The target was a DUF861 domain-containing protein from Alphaproteobacteria.

Target sequence: MTETRLDYERDGTTYVGEWAADVGAWRVHYDEWEFCHVLEGVCELTPDGGAPQRYTAGDSFVIEPGFSGVWRVVEPMRKRFVVRIG

Starting antibody Fv, numbered sequentially along each chain (H: marks heavy, L: light, and target residues have no prefix): VH: EVQLVESGAEVKKPGASVKVSCKASGYTSTEKPIHWVRQAPGQRLEWMGWIYPLFNYAKYSQKFQDRVTITRDTSASTAYMELSSLRSEDTAIYYCARTSDDNNYPYYAVEGMKFAYWGQGTLVTVSS VL: QSALTQPASVSGSPGQSITISCTGTSSDIGEDNYISWFQQHPGKAPKLMLYDVSKRASGVSSRFSGSKSGNTASLTISGLQAEDEADYYCSSVNIRIIIVFGGGTKLTVL

The predicted pose of the binder on its target:
Amino acid sequence: MTETRLDYERDGTTYVGEWAADVGAWRVHYDEWEFCHVLEGVCELTPDGGAPQRYTAGDSFVIEPGFSGVWRVVEPMRKRFVVRIG
Amino acid sequence: EVQLVESGAEVKKPGASVKVSCKASGYTSTEKPIHWVRQAPGQRLEWMGWIYPLFNYAKYSQKFQDRVTITRDTSASTAYMELSSLRSEDTAIYYCARTSDDNNYPYYAVEGMKFAYWGQGTLVTVSS
Amino acid sequence: QSALTQPASVSGSPGQSITISCTGTSSDIGEDNYISWFQQHPGKAPKLMLYDVSKRASGVSSRFSGSKSGNTASLTISGLQAEDEADYYCSSVNIRIIIVFGGGTKLTVL
Repeated sequence: MTETRLDYERDGTTYVGEWAADVGAWRVHYDEWEFCHVLEGVCELTPDGGAPQRYTAGDSFVIEPGFSGVWRVVEPMRKRFVVRIG
Repeated sequence: EVQLVESGAEVKKPGASVKVSCKASGYTSTEKPIHWVRQAPGQRLEWMGWIYPLFNYAKYSQKFQDRVTITRDTSASTAYMELSSLRSEDTAIYYCARTSDDNNYPYYAVEGMKFAYWGQGTLVTVSS
Repeated sequence: QSALTQPASVSGSPGQSITISCTGTSSDIGEDNYISWFQQHPGKAPKLMLYDVSKRASGVSSRFSGSKSGNTASLTISGLQAEDEADYYCSSVNIRIIIVFGGGTKLTVL
């Protein structure tokens, strides 16, 4: 189960909000840019051919356009995000 | 219960454009992508593209990317598909489709596109 | 290239089991478990039967089952009934979030 709340939009290209998810794992491919700040829980991002990158509450990270890999929620999590499209 | 209601049938001349609407009701469509799929008479289903309603984030199949624009109006719970430079081979039924609400995939995931809900289809006829 | 391969037609008698195959590349099917199957009767919108390879959509009979081996997904219908006569389409998602459909299989119940 995942949930997204959108708090702000500017010019149809910049979006700010909050995302929450239960334990799970998904293959992802980003054409967009995303900043994440973990509020609670644990996630791991594993780039194709790379090692898992683990993030916990208080951590911030950026996902660059072109990222392909697996997004895994290890413990139910919540994050703030900024997504830039285009 | 979720329903997708499309705009009525259209008859167009070659070179024109058509814009089909898809209104969601019974649940908010702001969290799940709306997809567009067409089917020419006696032909297979063809995926055209999708839009994530919370973002202005659309992706298109390579075949249609130069002629199709998918947009949304979140205040009206409506998605739109506009196909330009119409040809006779564009005569088809155009469907909108949405995944089930029990889908656990985030907006950025590669997902199986569990299309539980379909519009009734919009026949677009292109003839001279 | 971006199409999944299905047999053009399959037939069976009432009560029999039939299987419809859906073959793609490793990038279209291989490692992904995002395979769906749709039933379409003439003049109707497609109806989701199976998703995630083998999970049945709500209200779909247990006579419908799915599997995947290598680059081939399969839909099996047991206890074939006249109302199963329809077109069947598989779909998958490749890594760039592009939906690919099969060419469709016409099932005839004799």

All structures and binding effects described here were computed, and none was measured.

The first candidate, H:F55N/H:Y108D, was predicted to bind far more weakly than the starting design, which remained the parent. H:Phe55 in CDR-H2 had rested on the target's Leu6, Tyr15, Phe81 and Ile85, and H:Tyr108 in CDR-H3 on Trp19, Val28, Tyr30 and Trp71. No reliable binding mode emerged, probably because small polar side chains covered these hydrophobic patches poorly.

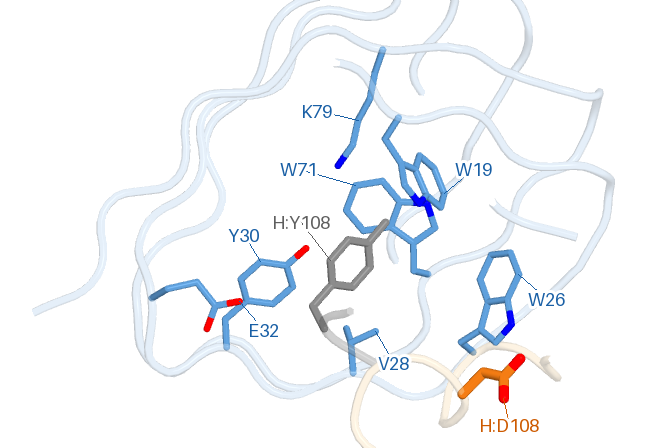
H:Y108D laid onto the parent's pose near Trp19, Val28, Tyr30 and Trp71, with the old side chain gray, the new one orange and target residues blue. Dashes in these pictures mark polar contacts in a single prediction; only those that persist from model to model count as bonds in the text.

H:E31K/H:F55A/H:N56V/H:Y108S also underperformed badly in silico and could not be placed with confidence. H:Glu31 had only grazed Thr4, and H:Asn56 had bonded to Tyr15 through its backbone, so losing the same aromatic rings was the likelier cause.

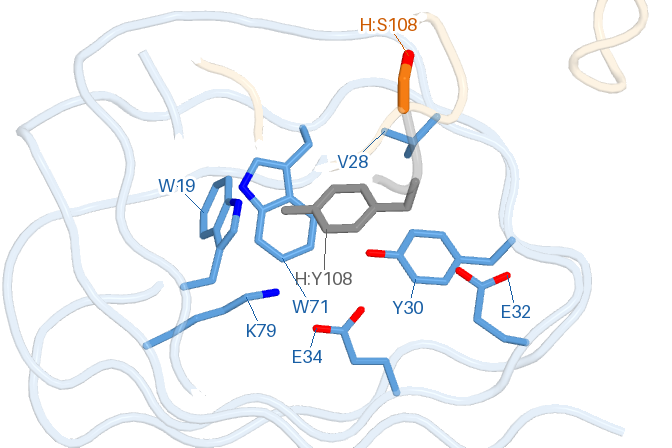
H:Y108S laid onto the parent's pose near Trp19, Val28, Tyr30 and Trp71.

H:Y108F/L:I97L was expected to enhance affinity and became the parent. Lacking the hydroxyl, H:Phe108 settled against Tyr30, Glu32 and Val83 and formed a main-chain hydrogen bond with His29. In CDR-L3, L:Leu97 lay along Arg27, Val28 and His29, where isoleucine had only brushed His29. Elsewhere, H:Tyr107 gained a hydrogen bond to Lys79, and L:Asp32 a salt bridge to Arg27. The loops seemed better seated, though neither replacement could be credited alone.

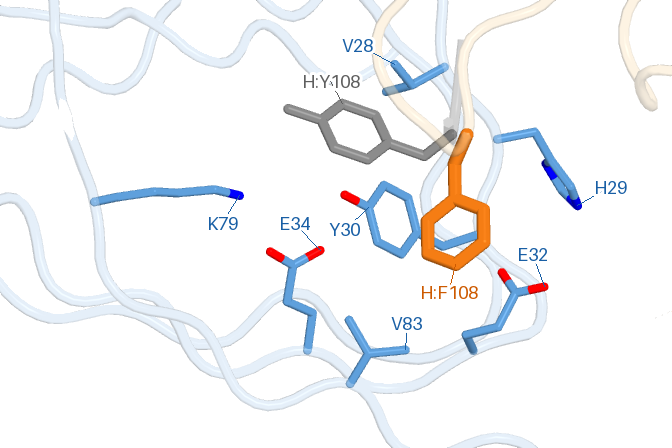
H:Y108F with His29, Tyr30, Glu32 and Val83.

With H:P33L/H:Y52L, the modelled interaction got much stronger, and both replacements were carried forward. Neither position, in CDR-H1 and CDR-H2 respectively, touched the target steadily before or after. H:Glu31 gained hydrogen bonding to Thr4 and H:Phe55 reached Val83, while L:Asp32 and L:Leu97 lost their links to Arg27. These shifts did not readily explain so large a gain, which may have come from altered loop shape.

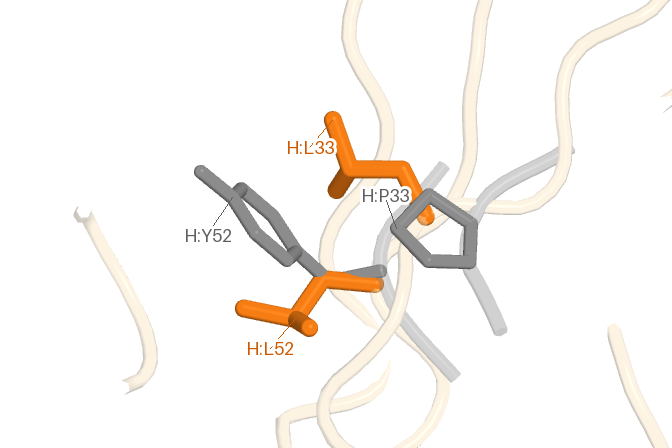
H:P33L/H:Y52L, with no target residue close enough to be drawn.

The candidate H:F55A/L:R96G was predicted to be severely damaging and was dropped. Alanine removed the ring spanning Leu6, Tyr15, Phe81, Val83 and Ile85, while glycine removed a side chain that had touched His29 and paired with Asp31. Either loss could have contributed to the lack of a dependable complex.

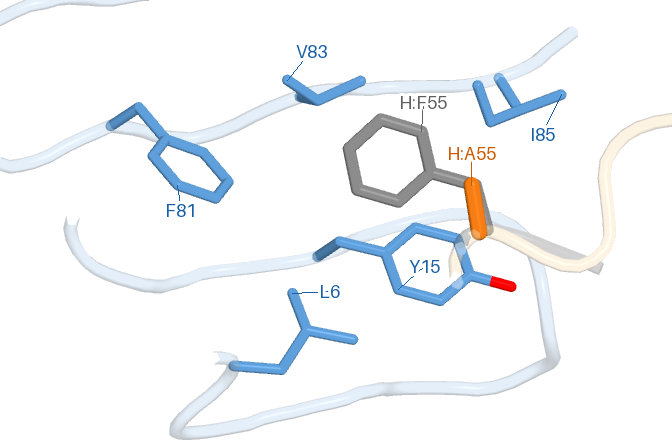
H:F55A laid onto the parent's pose among Leu6, Tyr15, Phe81, Val83 and Ile85.

Next came H:E31N/H:L54M/H:P106W/H:A109Y, which was expected to reduce affinity sharply. H:Pro106 had fitted against Trp19 and Trp26, but tryptophan kept only Trp19. H:Tyr109 now leaned on Trp26, and H:Asn104 lost its backbone bond to that residue. H:Met54 preserved the leucine's contacts, whereas H:Asn31 still bonded to Thr4 but no longer to its backbone. Added bulk plausibly displaced CDR-H3, and the parent was kept.

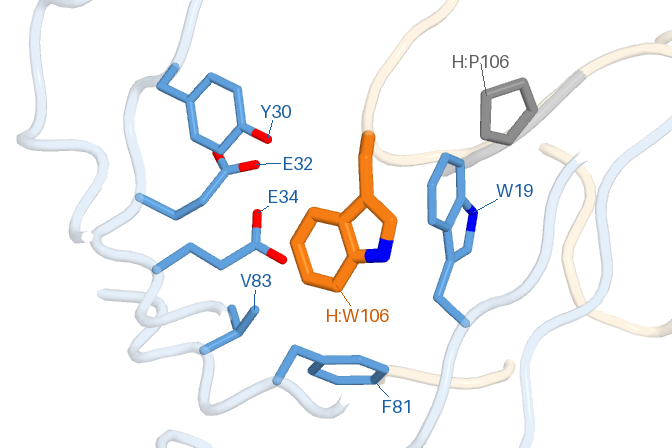
H:P106W near Trp19, Tyr30 and Phe81, with the parent laid onto the new pose.

H:N104K/H:Y107I/H:A109D/L:Y34D fell far short of the parent in silico. H:Asn104 had contacted Met1 and Trp26, and H:Tyr107 had lain against Trp19 while hydrogen bonding to Glu34 and Lys79, which an isoleucine side chain cannot do. H:Ala109 and L:Tyr34 had been peripheral. With no trustworthy pose, the effects of lost bonds and new charges could not be separated.

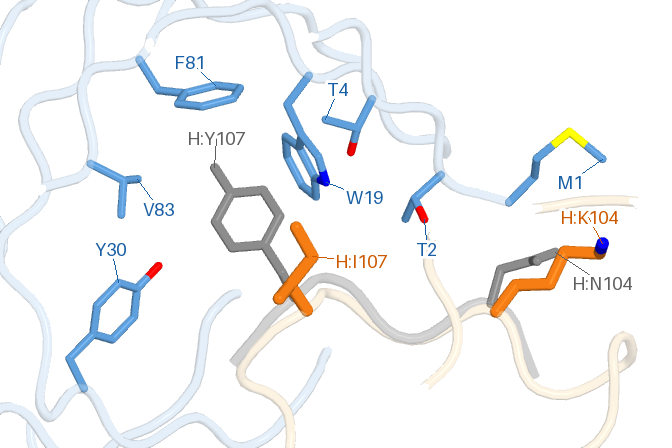
H:N104K/H:Y107I with Met1, Thr2, Trp19 and Tyr30.

H:L54K/H:F55V/H:Y57L/H:Y107F was likewise predicted to bind far more weakly, and its placement was uncertain. It put a charge where H:Leu54 had met Thr4 and Leu6, shrank H:Phe55, and removed the hydroxyls with which H:Tyr57 could bond to Glu32 and H:Tyr107 to Glu34 and Lys79. Both nonpolar and polar fit probably suffered, and the parent stood.

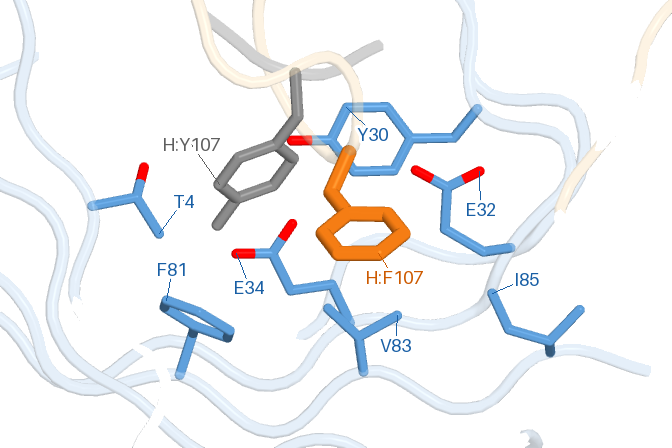
H:Y107F with Tyr30, Glu32, Glu34 and Phe81.

For H:F55Y/H:F108W, the modelled interaction got much weaker. H:Tyr55 kept the same hydrophobic neighbors but brought a hydroxyl among them. H:Trp108 shifted to Trp19 and Val28, giving up the main-chain bond to His29, while H:Tyr107 lost its Trp19 contact and its bond to Glu34. Aromatic character was apparently not enough at one or both positions, and neither replacement was kept.

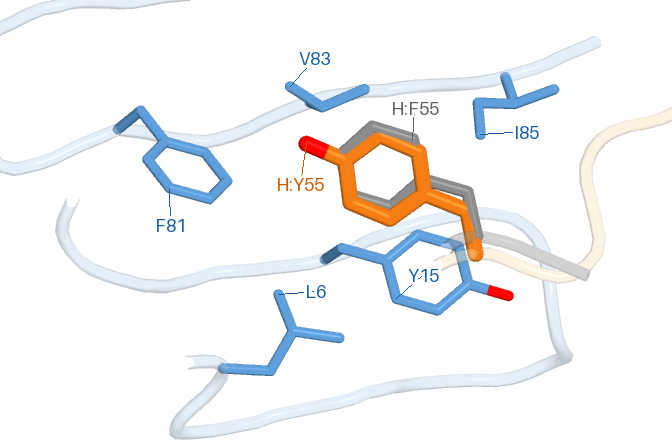
H:F55Y among Leu6, Tyr15, Phe81, Val83 and Ile85.

The pair H:N104Y/H:Y107F was expected to reduce affinity greatly and was set aside. H:Tyr104 merely skimmed Thr2, abandoning the asparagine's hold on Met1 and Trp26. H:Phe107 nestled among Thr4, Trp19, Glu34, Phe81 and Val83 but lost the hydrogen bonds to Glu34 and Lys79. Broader packing seemingly could not repay what was lost at these positions.

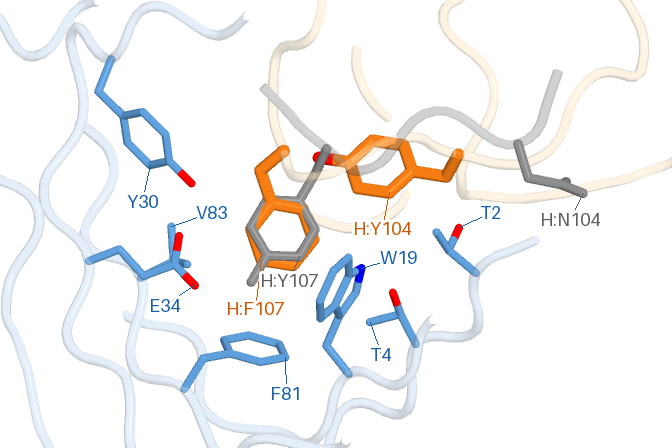
H:N104Y/H:Y107F with Thr2, Trp19, Glu34 and Phe81.

H:S29F/H:Y57K/H:Y105V/H:K114V outperformed the parent in silico and took its place. H:Lys57 kept the tyrosine's packing against Glu32 and Ile85 and exchanged a hydrogen bond for salt bridges to Asp31 and Glu32. Lysine's long nonpolar stem and charged tip appeared to suit this acidic edge. H:Val105 traded contact with Trp26 for a backbone bond to Thr2, while H:Phe29 and H:Val114, like their predecessors, made no lasting contact. Charge pairing was the most visible explanation, but was not tested alone.

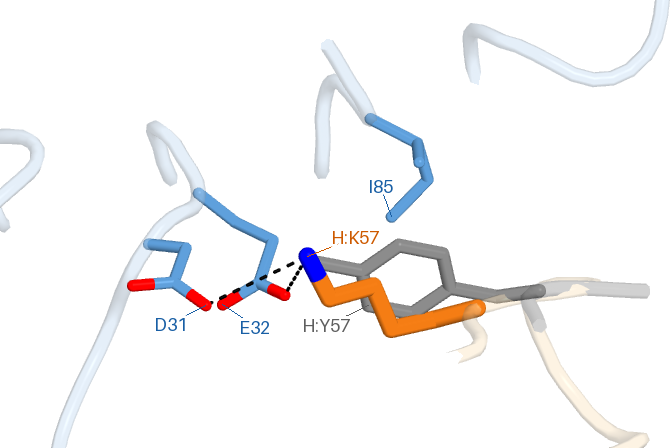
H:Y57K with Asp31, Glu32 and Ile85.

In the light chain, L:R96F/L:L97V was predicted to weaken binding and was not adopted. L:Phe96 touched His29 as arginine had, but the shorter L:Val97 no longer reached it. H:Asn103 also lost its backbone bonding to Thr2, so the cost may have extended beyond CDR-L3, despite some new heavy-chain contacts.

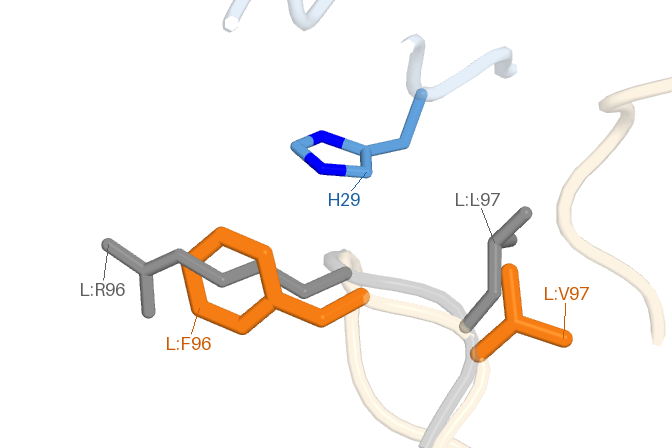
L:R96F/L:L97V beside His29.

H:L54F/H:F108L underperformed the parent by a wide margin in silico. H:Phe54 still met Thr4 and Leu6, and H:Leu108 still met Tyr30 and Glu32, but the main-chain bond to His29 disappeared. So did the bonds from H:Glu31 and H:Asn104 to the backbones of Thr4 and Asp22. Side-chain shape may have mattered by holding the loops in register.

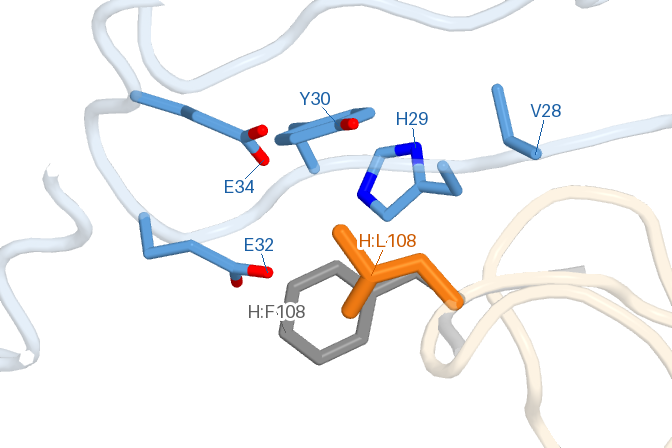
H:F108L with His29, Tyr30 and Glu32.

The replacements H:L54N/H:N56W/H:K57W/H:N104S were together predicted to be highly damaging and were discarded. H:Asn54 lost Leu6, H:Trp57 forfeited the salt bridges, and H:Ser104 kept only the backbone bond to Trp26, where asparagine had also engaged Met1, Asp22 and Val23. H:Trp56 stayed marginal to Tyr15. H:Phe55 also slipped off Val83 and Ile85, suggesting a disturbed CDR-H2.

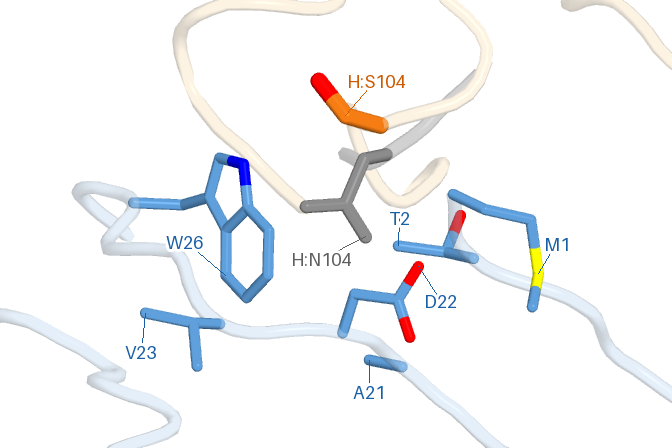
H:N104S with Met1, Asp22, Val23 and Trp26.

H:V105Y/H:V110I was predicted to be tolerated, with essentially no change, so the parent stayed. H:Tyr105 kept the bond to Thr2 and added contact with Trp26, while H:Ile110 held Arg27 just as valine had. Both positions hydrogen bonded through their main chains, which probably explained their tolerance.

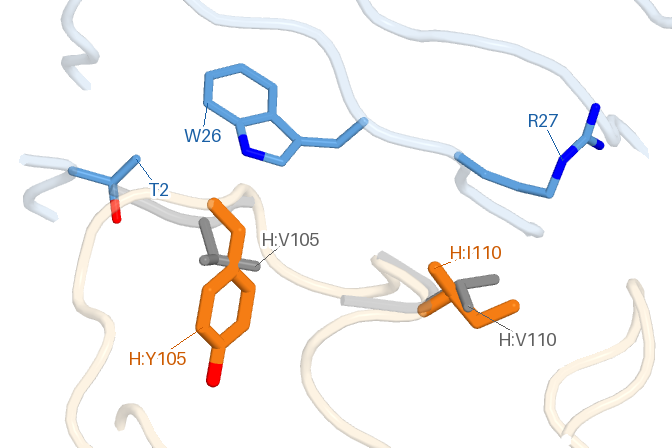
H:V105Y/H:V110I with Thr2, Trp26 and Arg27.

The best design overall carried H:S29F/H:P33L/H:Y52L/H:Y57K/H:Y105V/H:Y108F/H:K114V/L:I97L and was predicted to bind far more tightly than the start, with a confidently modelled interface.

Final sequence: VH: EVQLVESGAEVKKPGASVKVSCKASGYTFTEKLIHWVRQAPGQRLEWMGWILPLFNKAKYSQKFQDRVTITRDTSASTAYMELSSLRSEDTAIYYCARTSDDNNVPYFAVEGMVFAYWGQGTLVTVSS VL: QSALTQPASVSGSPGQSITISCTGTSSDIGEDNYISWFQQHPGKAPKLMLYDVSKRASGVSSRFSGSKSGNTASLTISGLQAEDEADYYCSSVNIRLIIVFGGGTKLTVL

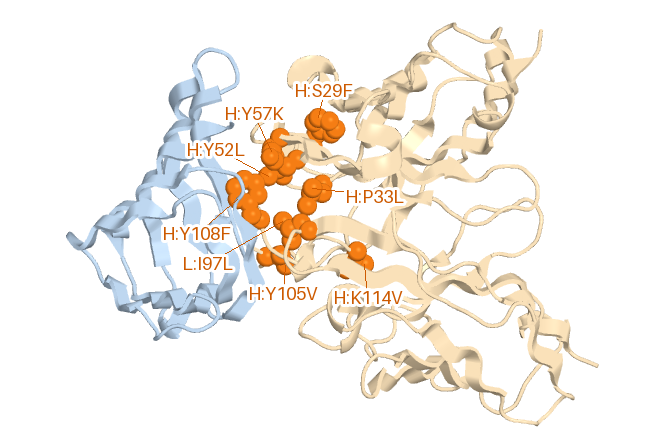
The whole final complex, with the target pale blue, the binder pale orange and side chains that differ from the start as orange spheres.

Against this target, the predictions favored an interface carried by CDR-H2 and CDR-H3, although replacements always came in groups and individual preferences were inferred. In CDR-H2, they favored the plain ring of H:Phe55 on Tyr15, Phe81, Val83 and Ile85, aliphatic H:Leu54 on Thr4 and Leu6, and positive H:Lys57 and H:Lys59 at the acidic patch of Asp31 and Glu32. In CDR-H3, they favored the amide of H:Asn104 at the backbone of Asp22 and Val23, compact H:Pro106 against Trp19 and Trp26, the hydroxyl of H:Tyr107 at Glu34 and Lys79, and H:Phe108 on Tyr30 with its main chain bonded to His29. Acidic L:Asp32 at Arg27 and nonpolar L:Leu97 at His29 lent support.

H:Val105 and H:Val110 allowed some variation, and H:Leu33 and H:Leu52 were favored as a pair without steady target contact. The predictions disfavored candidates that made H:Phe55 or H:Phe108 smaller, larger or more polar, crowded H:Pro106 and H:Ala109, or removed the hydrogen-bonding groups of H:Asn104 and H:Tyr107.